Scientist: The target is a resolvase/invertase-type recombinase catalytic domain-containing protein from Paenibacillus, possibly just one domain of it: MIMGIRIKASGDFIDLLALNMVGGQVTEGKHPRFAFRSDIQRNRYNEIRKRLKGGESLESIARSDTKA

The starting nanobody, numbered sequentially along its chain, is: QVQLVESGGGLVQAGGSLRLSCAASGRTSSILAFGWFRQAPGKERDIVAAITAIGGRTYYADSVKGRFTISRDNAKNTVYLQMNSLKPEDTAVYYCNALEINPRNGRVEESWGQGTQVTVSS

Predicted starting complex, target first:
Amino acid sequence: MIMGIRIKASGDFIDLLALNMVGGQVTEGKHPRFAFRSDIQRNRYNEIRKRLKGGESLESIARSDTKA
Amino acid sequence: QVQLVESGGGLVQAGGSLRLSCAASGRTSSILAFGWFRQAPGKERDIVAAITAIGGRTYYADSVKGRFTISRDNAKNTVYLQMNSLKPEDTAVYYCNALEINPRNGRVEESWGQGTQVTVSS
């Protein structure tokens, strides 16, 4: 298990989609968390979720970003 | 893996209604959420609506709020998109999407259907 950054999980579709796009993980257990390998990956997650909520398309985001 | 099959598309006059269905099969127990996306000619694929697997929380793009309703039938592993007050700008291929957790590595993975055409004539 790699030491990493964990934040409160979300069940919302946009947040899960953003997690998928950066390659983040969901931890096992009774209280799952979103897990990232680095601050860079976590920051990309936050940026992508904001862009999706702002109406930017999947393809536009994929062209400007890459998954970790 | 999950397989998704959309149905219910077709040609309809403006102001009309259609109901799309998305049937999920395969390993469906790890599905976290479903979404409907659409892609109009010459445009990129955009989210339309989504619903969580647990709790039934919904999301709608501003352009469809009040006109479209997403719903689920858990017993059938089927998600529906009720589209009312259709406009020509709703013309697109509509895709079903599912987000699921991969139990091997904890990553969120996505599955896509093949799409169903919706054409709204004036």

Colleague: The structures and effects we discuss come from a prediction model, not from measurement, and real binding may differ.

Scientist: What does R107L do, in the binder's CDR3?

Colleague: It is predicted to improve binding. The arginine rests against the target's Q25 but also lies near the target's R37, a second positive charge. Leucine keeps the Q25 contact without the charge, so relief of that repulsion is the likely reason. This mutant becomes the current lead.

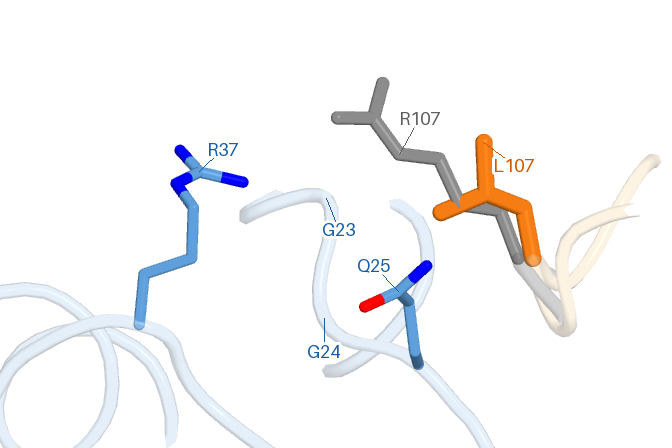
R107L beside target G23, G24, Q25 and R37, with the old side chain gray, the new one orange and the target's residues blue. Each close-up shows one of several predicted models, with close polar atoms joined by dashes; the discussion ignores those that don't recur across predictions.

Scientist: And N105T, in the same loop?

Colleague: The modelled interaction stays about the same. Both residues make a backbone hydrogen bond to the target's Q25. Since that bond uses the binder's main chain, the choice between these two small polar side chains probably matters little. The current lead keeps N105.

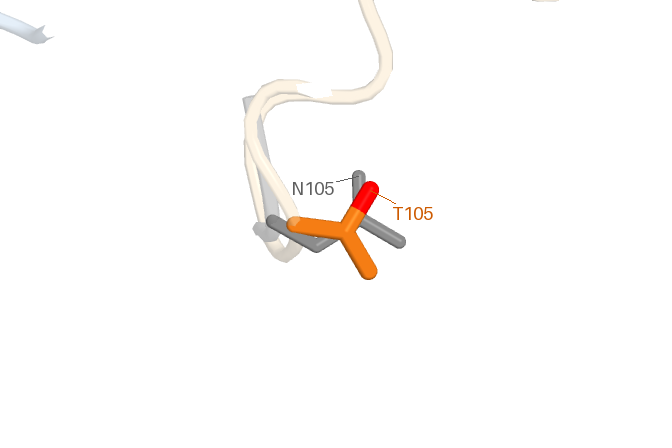
Close-up of N105T, with no target residue near enough to be drawn.

Scientist: How about Y59L in CDR2?

Colleague: The calculation strongly disfavors it. The tyrosine only grazes the target's I14 in the current lead, yet with leucine the model cannot place the binder with confidence. So light a contact hardly explains the size of the effect. The flat ring may matter in a way that branched leucine cannot copy. Y59 stays.

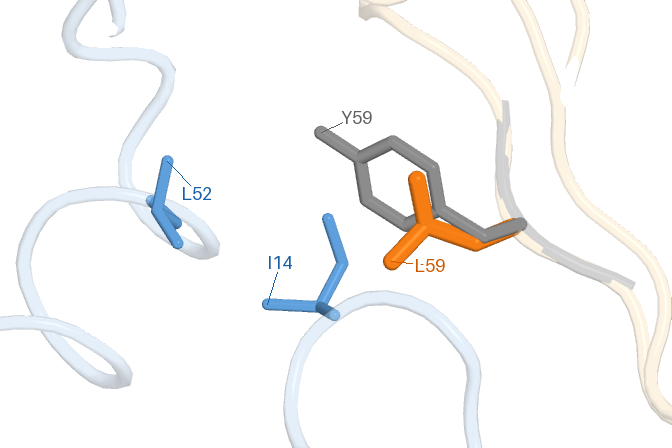
Y59L laid onto the earlier design's pose, near target I14 and L52.

Scientist: Back in CDR3, what comes of G106T?

Colleague: Predicted binding is essentially unchanged. The glycine forms a main-chain hydrogen bond with the backbone of the target's V26. Threonine preserves it, adds hydrogen bonds to the target's Q25 and V26 backbone, and leans on its E28. Elsewhere, the binder's F37 picks up the target's L17. There is evidently room for a side chain here, but these added contacts bring no net gain, and the change is not kept.

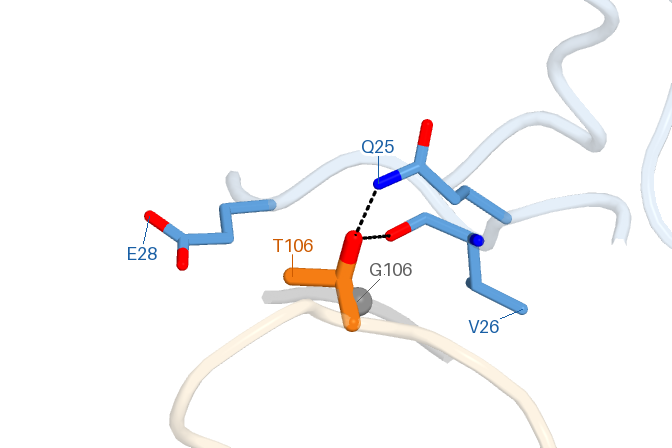
G106T with target Q25, V26 and E28.

Scientist: What about V108Q, two residues along?

Colleague: That is predicted to impair binding severely. Valine lies against the target's helix at N20, while its backbone hydrogen-bonds to the same residue. With glutamine, no reliable arrangement of the complex emerges. My inference is that a compact, nonpolar side chain lets the loop sit close to the helix, and a longer, polar one does not. The current lead retains valine.

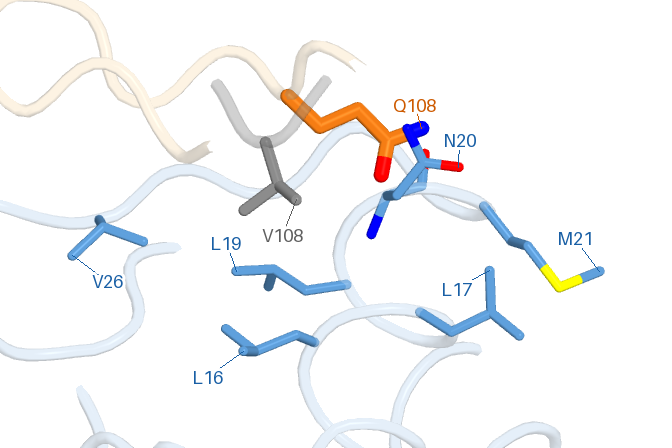
V108Q superimposed on the earlier design's pose, among target L16, L17, L19, N20, M21 and V26.

Scientist: And its neighbor, with E109Y?

Colleague: The modelled interaction gets weaker, so the change is dropped. Glutamate and tyrosine alike only brush the target's N20. The large aromatic ring finds no new partner, and the contacts do not account for the loss.

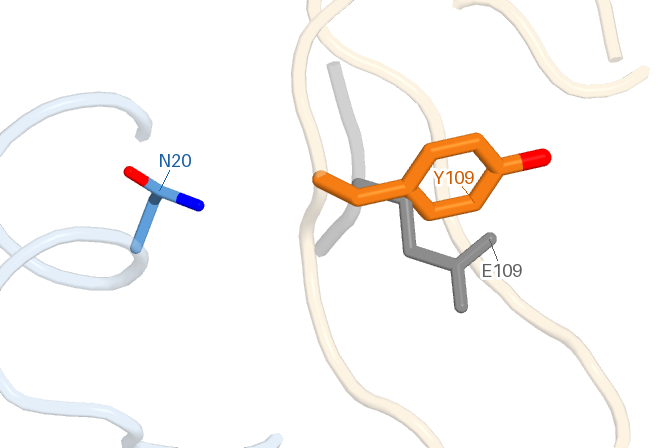
E109Y next to target N20.

Scientist: What happens with A50V, at the start of CDR2?

Colleague: It is predicted to weaken binding sharply. The alanine's methyl group sits against the target's F13, whose ring is also met by the binder's A33, F37, I47 and L99. Valine leaves the model without a trustworthy complex. It is more hydrophobic, but its two extra carbons probably take up space the ring needs. A50 remains.

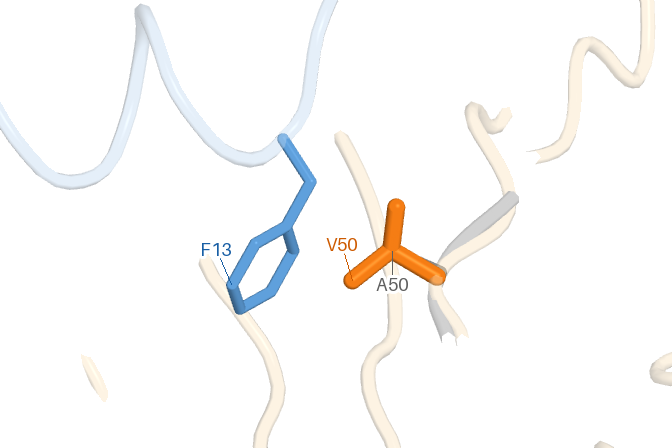
A50V and target F13.

Scientist: Staying in CDR2, how does T52S fare?

Colleague: This one is favored by the calculation. Threonine has glancing contact with the target's loop residues G11 and D12, and serine only with G11. Meanwhile, the binder's framework I47 comes to rest on the target's I14. Removing a methyl group while keeping the hydroxyl may let the surfaces settle together better, though the serine's own contacts say little. The current lead now carries S52 along with L107.

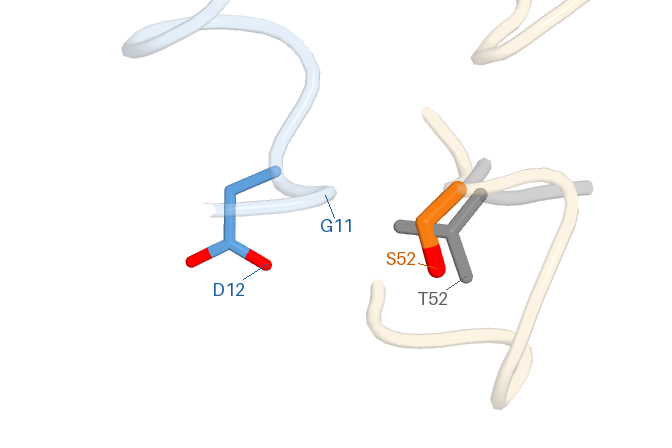
T52S by target G11 and D12.

Scientist: What does G35M do, at the end of CDR1?

Colleague: The modelled interaction gets much weaker. Glycine is only just in reach of the target's F13, and with methionine there is no dependable binding pose. As at the binder's position 50, the likely problem is crowding: having no side chain may be what leaves room for the ring. The glycine is retained.

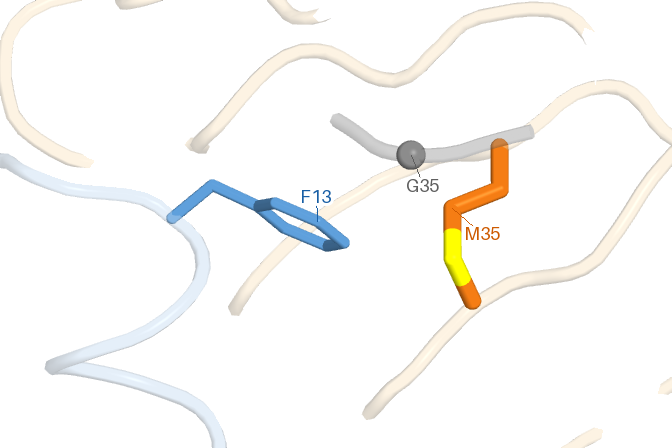
G35M alongside target F13.

Scientist: And G106R in CDR3?

Colleague: It is predicted to strengthen binding. Arginine keeps the main-chain bond with the target's V26, lies along its Q25 and E28, and hydrogen-bonds to the backbone of both V26 and T27. Threonine also added contacts here, without benefit, so arginine's longer reach may be the difference. Its positive charge could suit the acidic E28 too, although no salt bridge appears. R106 joins the current lead.

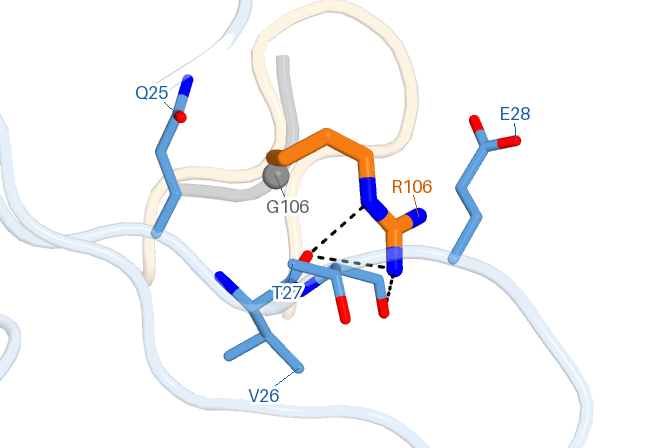
G106R with target Q25, V26, T27 and E28.

Scientist: What if R106T, V108L and E109N are made together in that loop?

Colleague: The calculation disfavors the combination. At 106, threonine holds on to the target's V26 and E28 but gives up Q25 and the T27 backbone. Leucine at 108 spreads over the target's L16, L19 and N20, yet loses the backbone hydrogen bond to N20. Asparagine at 109 skims N20 just as glutamate does, and the binder's L99 gains contact with it. The lost hydrogen bonds may outweigh the wider packing, but no single change can be blamed. None is carried forward.

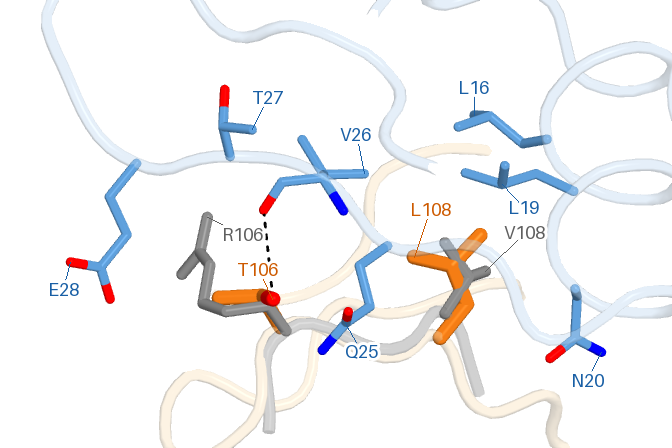
R106T and V108L near target L16, L19, N20, Q25, V26, T27 and E28.

Scientist: How about I101V, L107Q and V108L as one CDR3 mutant?

Colleague: Together they are predicted to impair binding. The smaller valine at 101 still meets the target's V26. Glutamine at 107 trades leucine's packing on the target's G23 and Q25 for a hydrogen bond to the G23 backbone. Leucine at 108 again covers L16, L19 and N20 and loses the backbone bond.

The binder's L99 and E110 gain contacts with the target's N20, but others disappear: binder R45 with target E59, binder N97 with target F13, and binder W112 with target L58. That suggests the whole binder shifts. V108L is common to both of these mutants, which makes it a suspect, but it is never seen alone. The current lead stands.

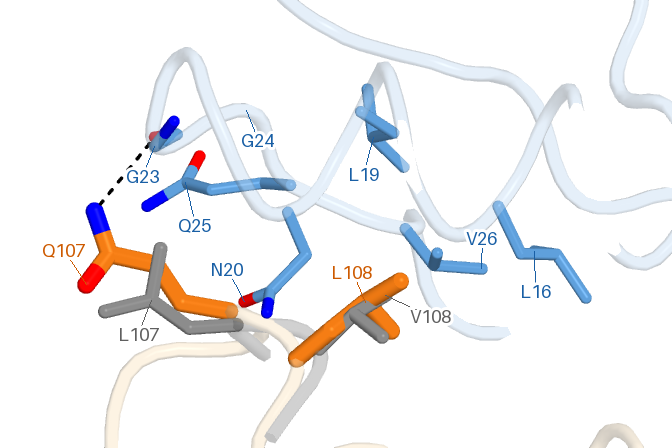
V108L and L107Q among target L16, L19, N20, G23, G24, Q25 and V26.

Scientist: What does R57N do in CDR2?

Colleague: The calculation has no clear preference. Arginine lies against the target's D12 and forms a salt bridge with it, whereas asparagine offers a hydrogen bond. A neutral polar partner seems to serve this aspartate about as well as a charged one. The current lead keeps R57.

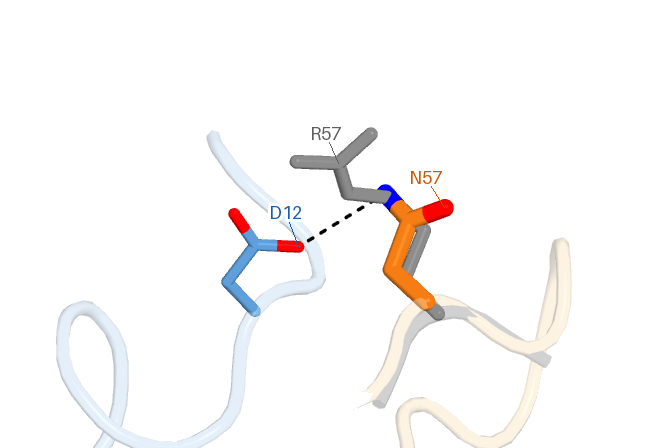
R57N and target D12.

Scientist: And Y59H, nearby?

Colleague: It is predicted to leave binding much as it is. In the current lead the tyrosine now rests on the target's I14, and histidine does likewise. Set beside the leucine result, this suggests that a flat aromatic ring is what counts, and that it need not be tyrosine's. With nothing gained, Y59 stays.

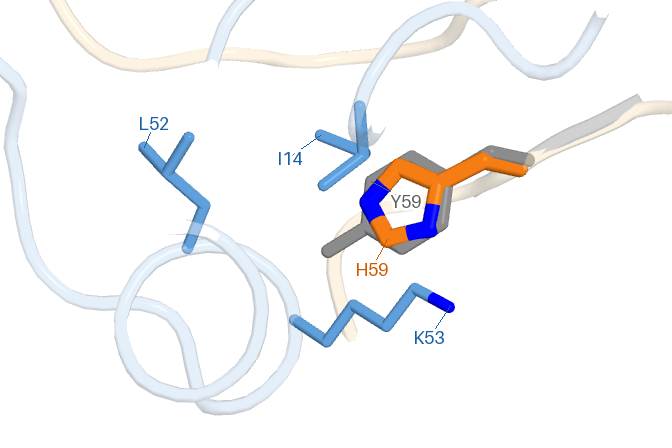
Y59H near target I14, L52 and K53.

Scientist: What about F34Y in CDR1?

Colleague: The modelled interaction gets neither stronger nor weaker. Either residue makes only marginal contact with the target's F13, and the added hydroxyl finds no partner on the target. This side chain usually points into a nanobody's own core, which could explain the indifference. The change is not adopted.

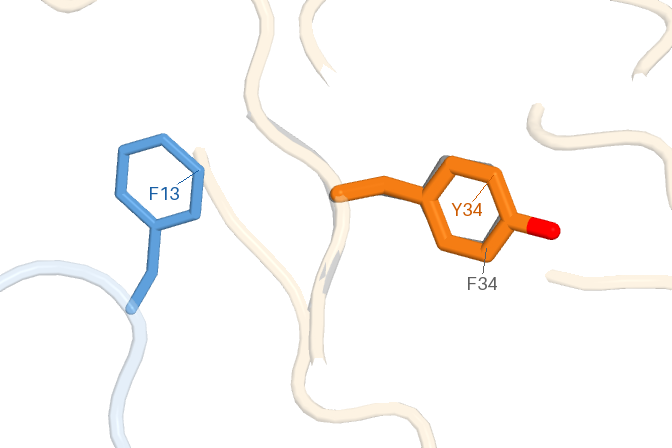
F34Y with target F13.

Scientist: How does a mutant with G55N in CDR2, plus E100I and E110Q in CDR3, come out?

Colleague: The set is favored by the calculation. The glycine at 55 has no consistent contact with the target, while asparagine hydrogen-bonds to its D12. Close by, the binder's S52 gains a hydrogen bond to the backbone of the target's G11, and the binder's I54 settles against that glycine. At 110, glutamate hardly reaches the target's L17 and N20, whereas glutamine lies against both and hydrogen-bonds to N20.

Neither residue at 100 has a lasting target contact. Both new amides can donate hydrogen bonds, which plausibly helps, but the credit cannot be divided among the changes. All three go into the current lead.

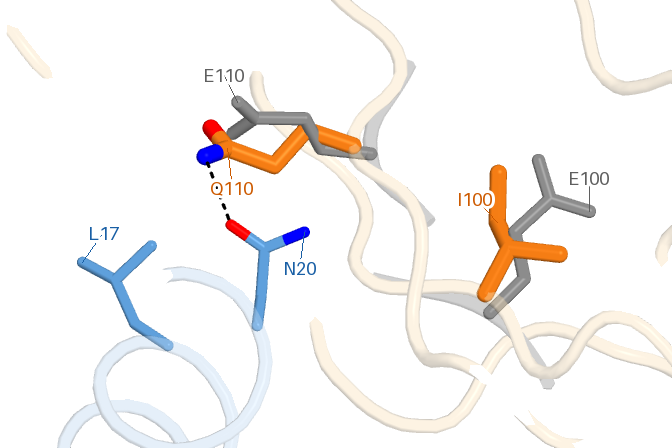
E110Q and E100I, with target L17 and N20.

Scientist: Which design is best overall?

Colleague: That last mutant, which carries T52S, G55N, E100I, G106R, R107L and E110Q. It is predicted to bind far better than the starting nanobody, and the model is confident of its interface. Its sequence is: QVQLVESGGGLVQAGGSLRLSCAASGRTSSILAFGWFRQAPGKERDIVAAISAINGRTYYADSVKGRFTISRDNAKNTVYLQMNSLKPEDTAVYYCNALIINPRNRLVEQSWGQGTQVTVSS

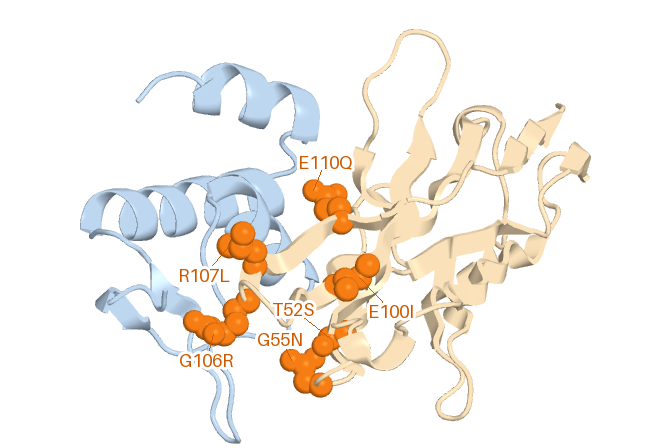
The whole final complex, with the target pale blue, the binder pale orange and the side chains that differ from the start as orange spheres.

Scientist: So what does this target want from a binder?

Colleague: The predictions favor a hydrophobic pocket for the target's F13, lined by the binder's A33, F37, I47, A50 and L99, with G35 and A50 kept small. Binder L32 and L99 cover the target's L16, and an aromatic ring at binder position 59 suits its I14. The framework adds F37 and W112 against the target's L58, and E44 in a salt bridge with its R63, though those positions are not varied here.

Around the target's G11 and D12, the predictions favor polar partners: a small serine at binder position 52, arginine or asparagine at 57 and, as part of a combination, asparagine at 55. In CDR3, they favor preserving the backbone bonds to the target's N20, Q25 and V26, with a long arginine at 106, an uncharged leucine at 107, a compact valine at 108 and, again in combination, glutamine at 110.

They argue against extra bulk beside the target's F13 and positive charge near its R37, and against leucine at binder position 59, glutamine at 108 or tyrosine at 109. Added contacts alone do not assure better predicted binding, especially when an existing backbone hydrogen bond is lost.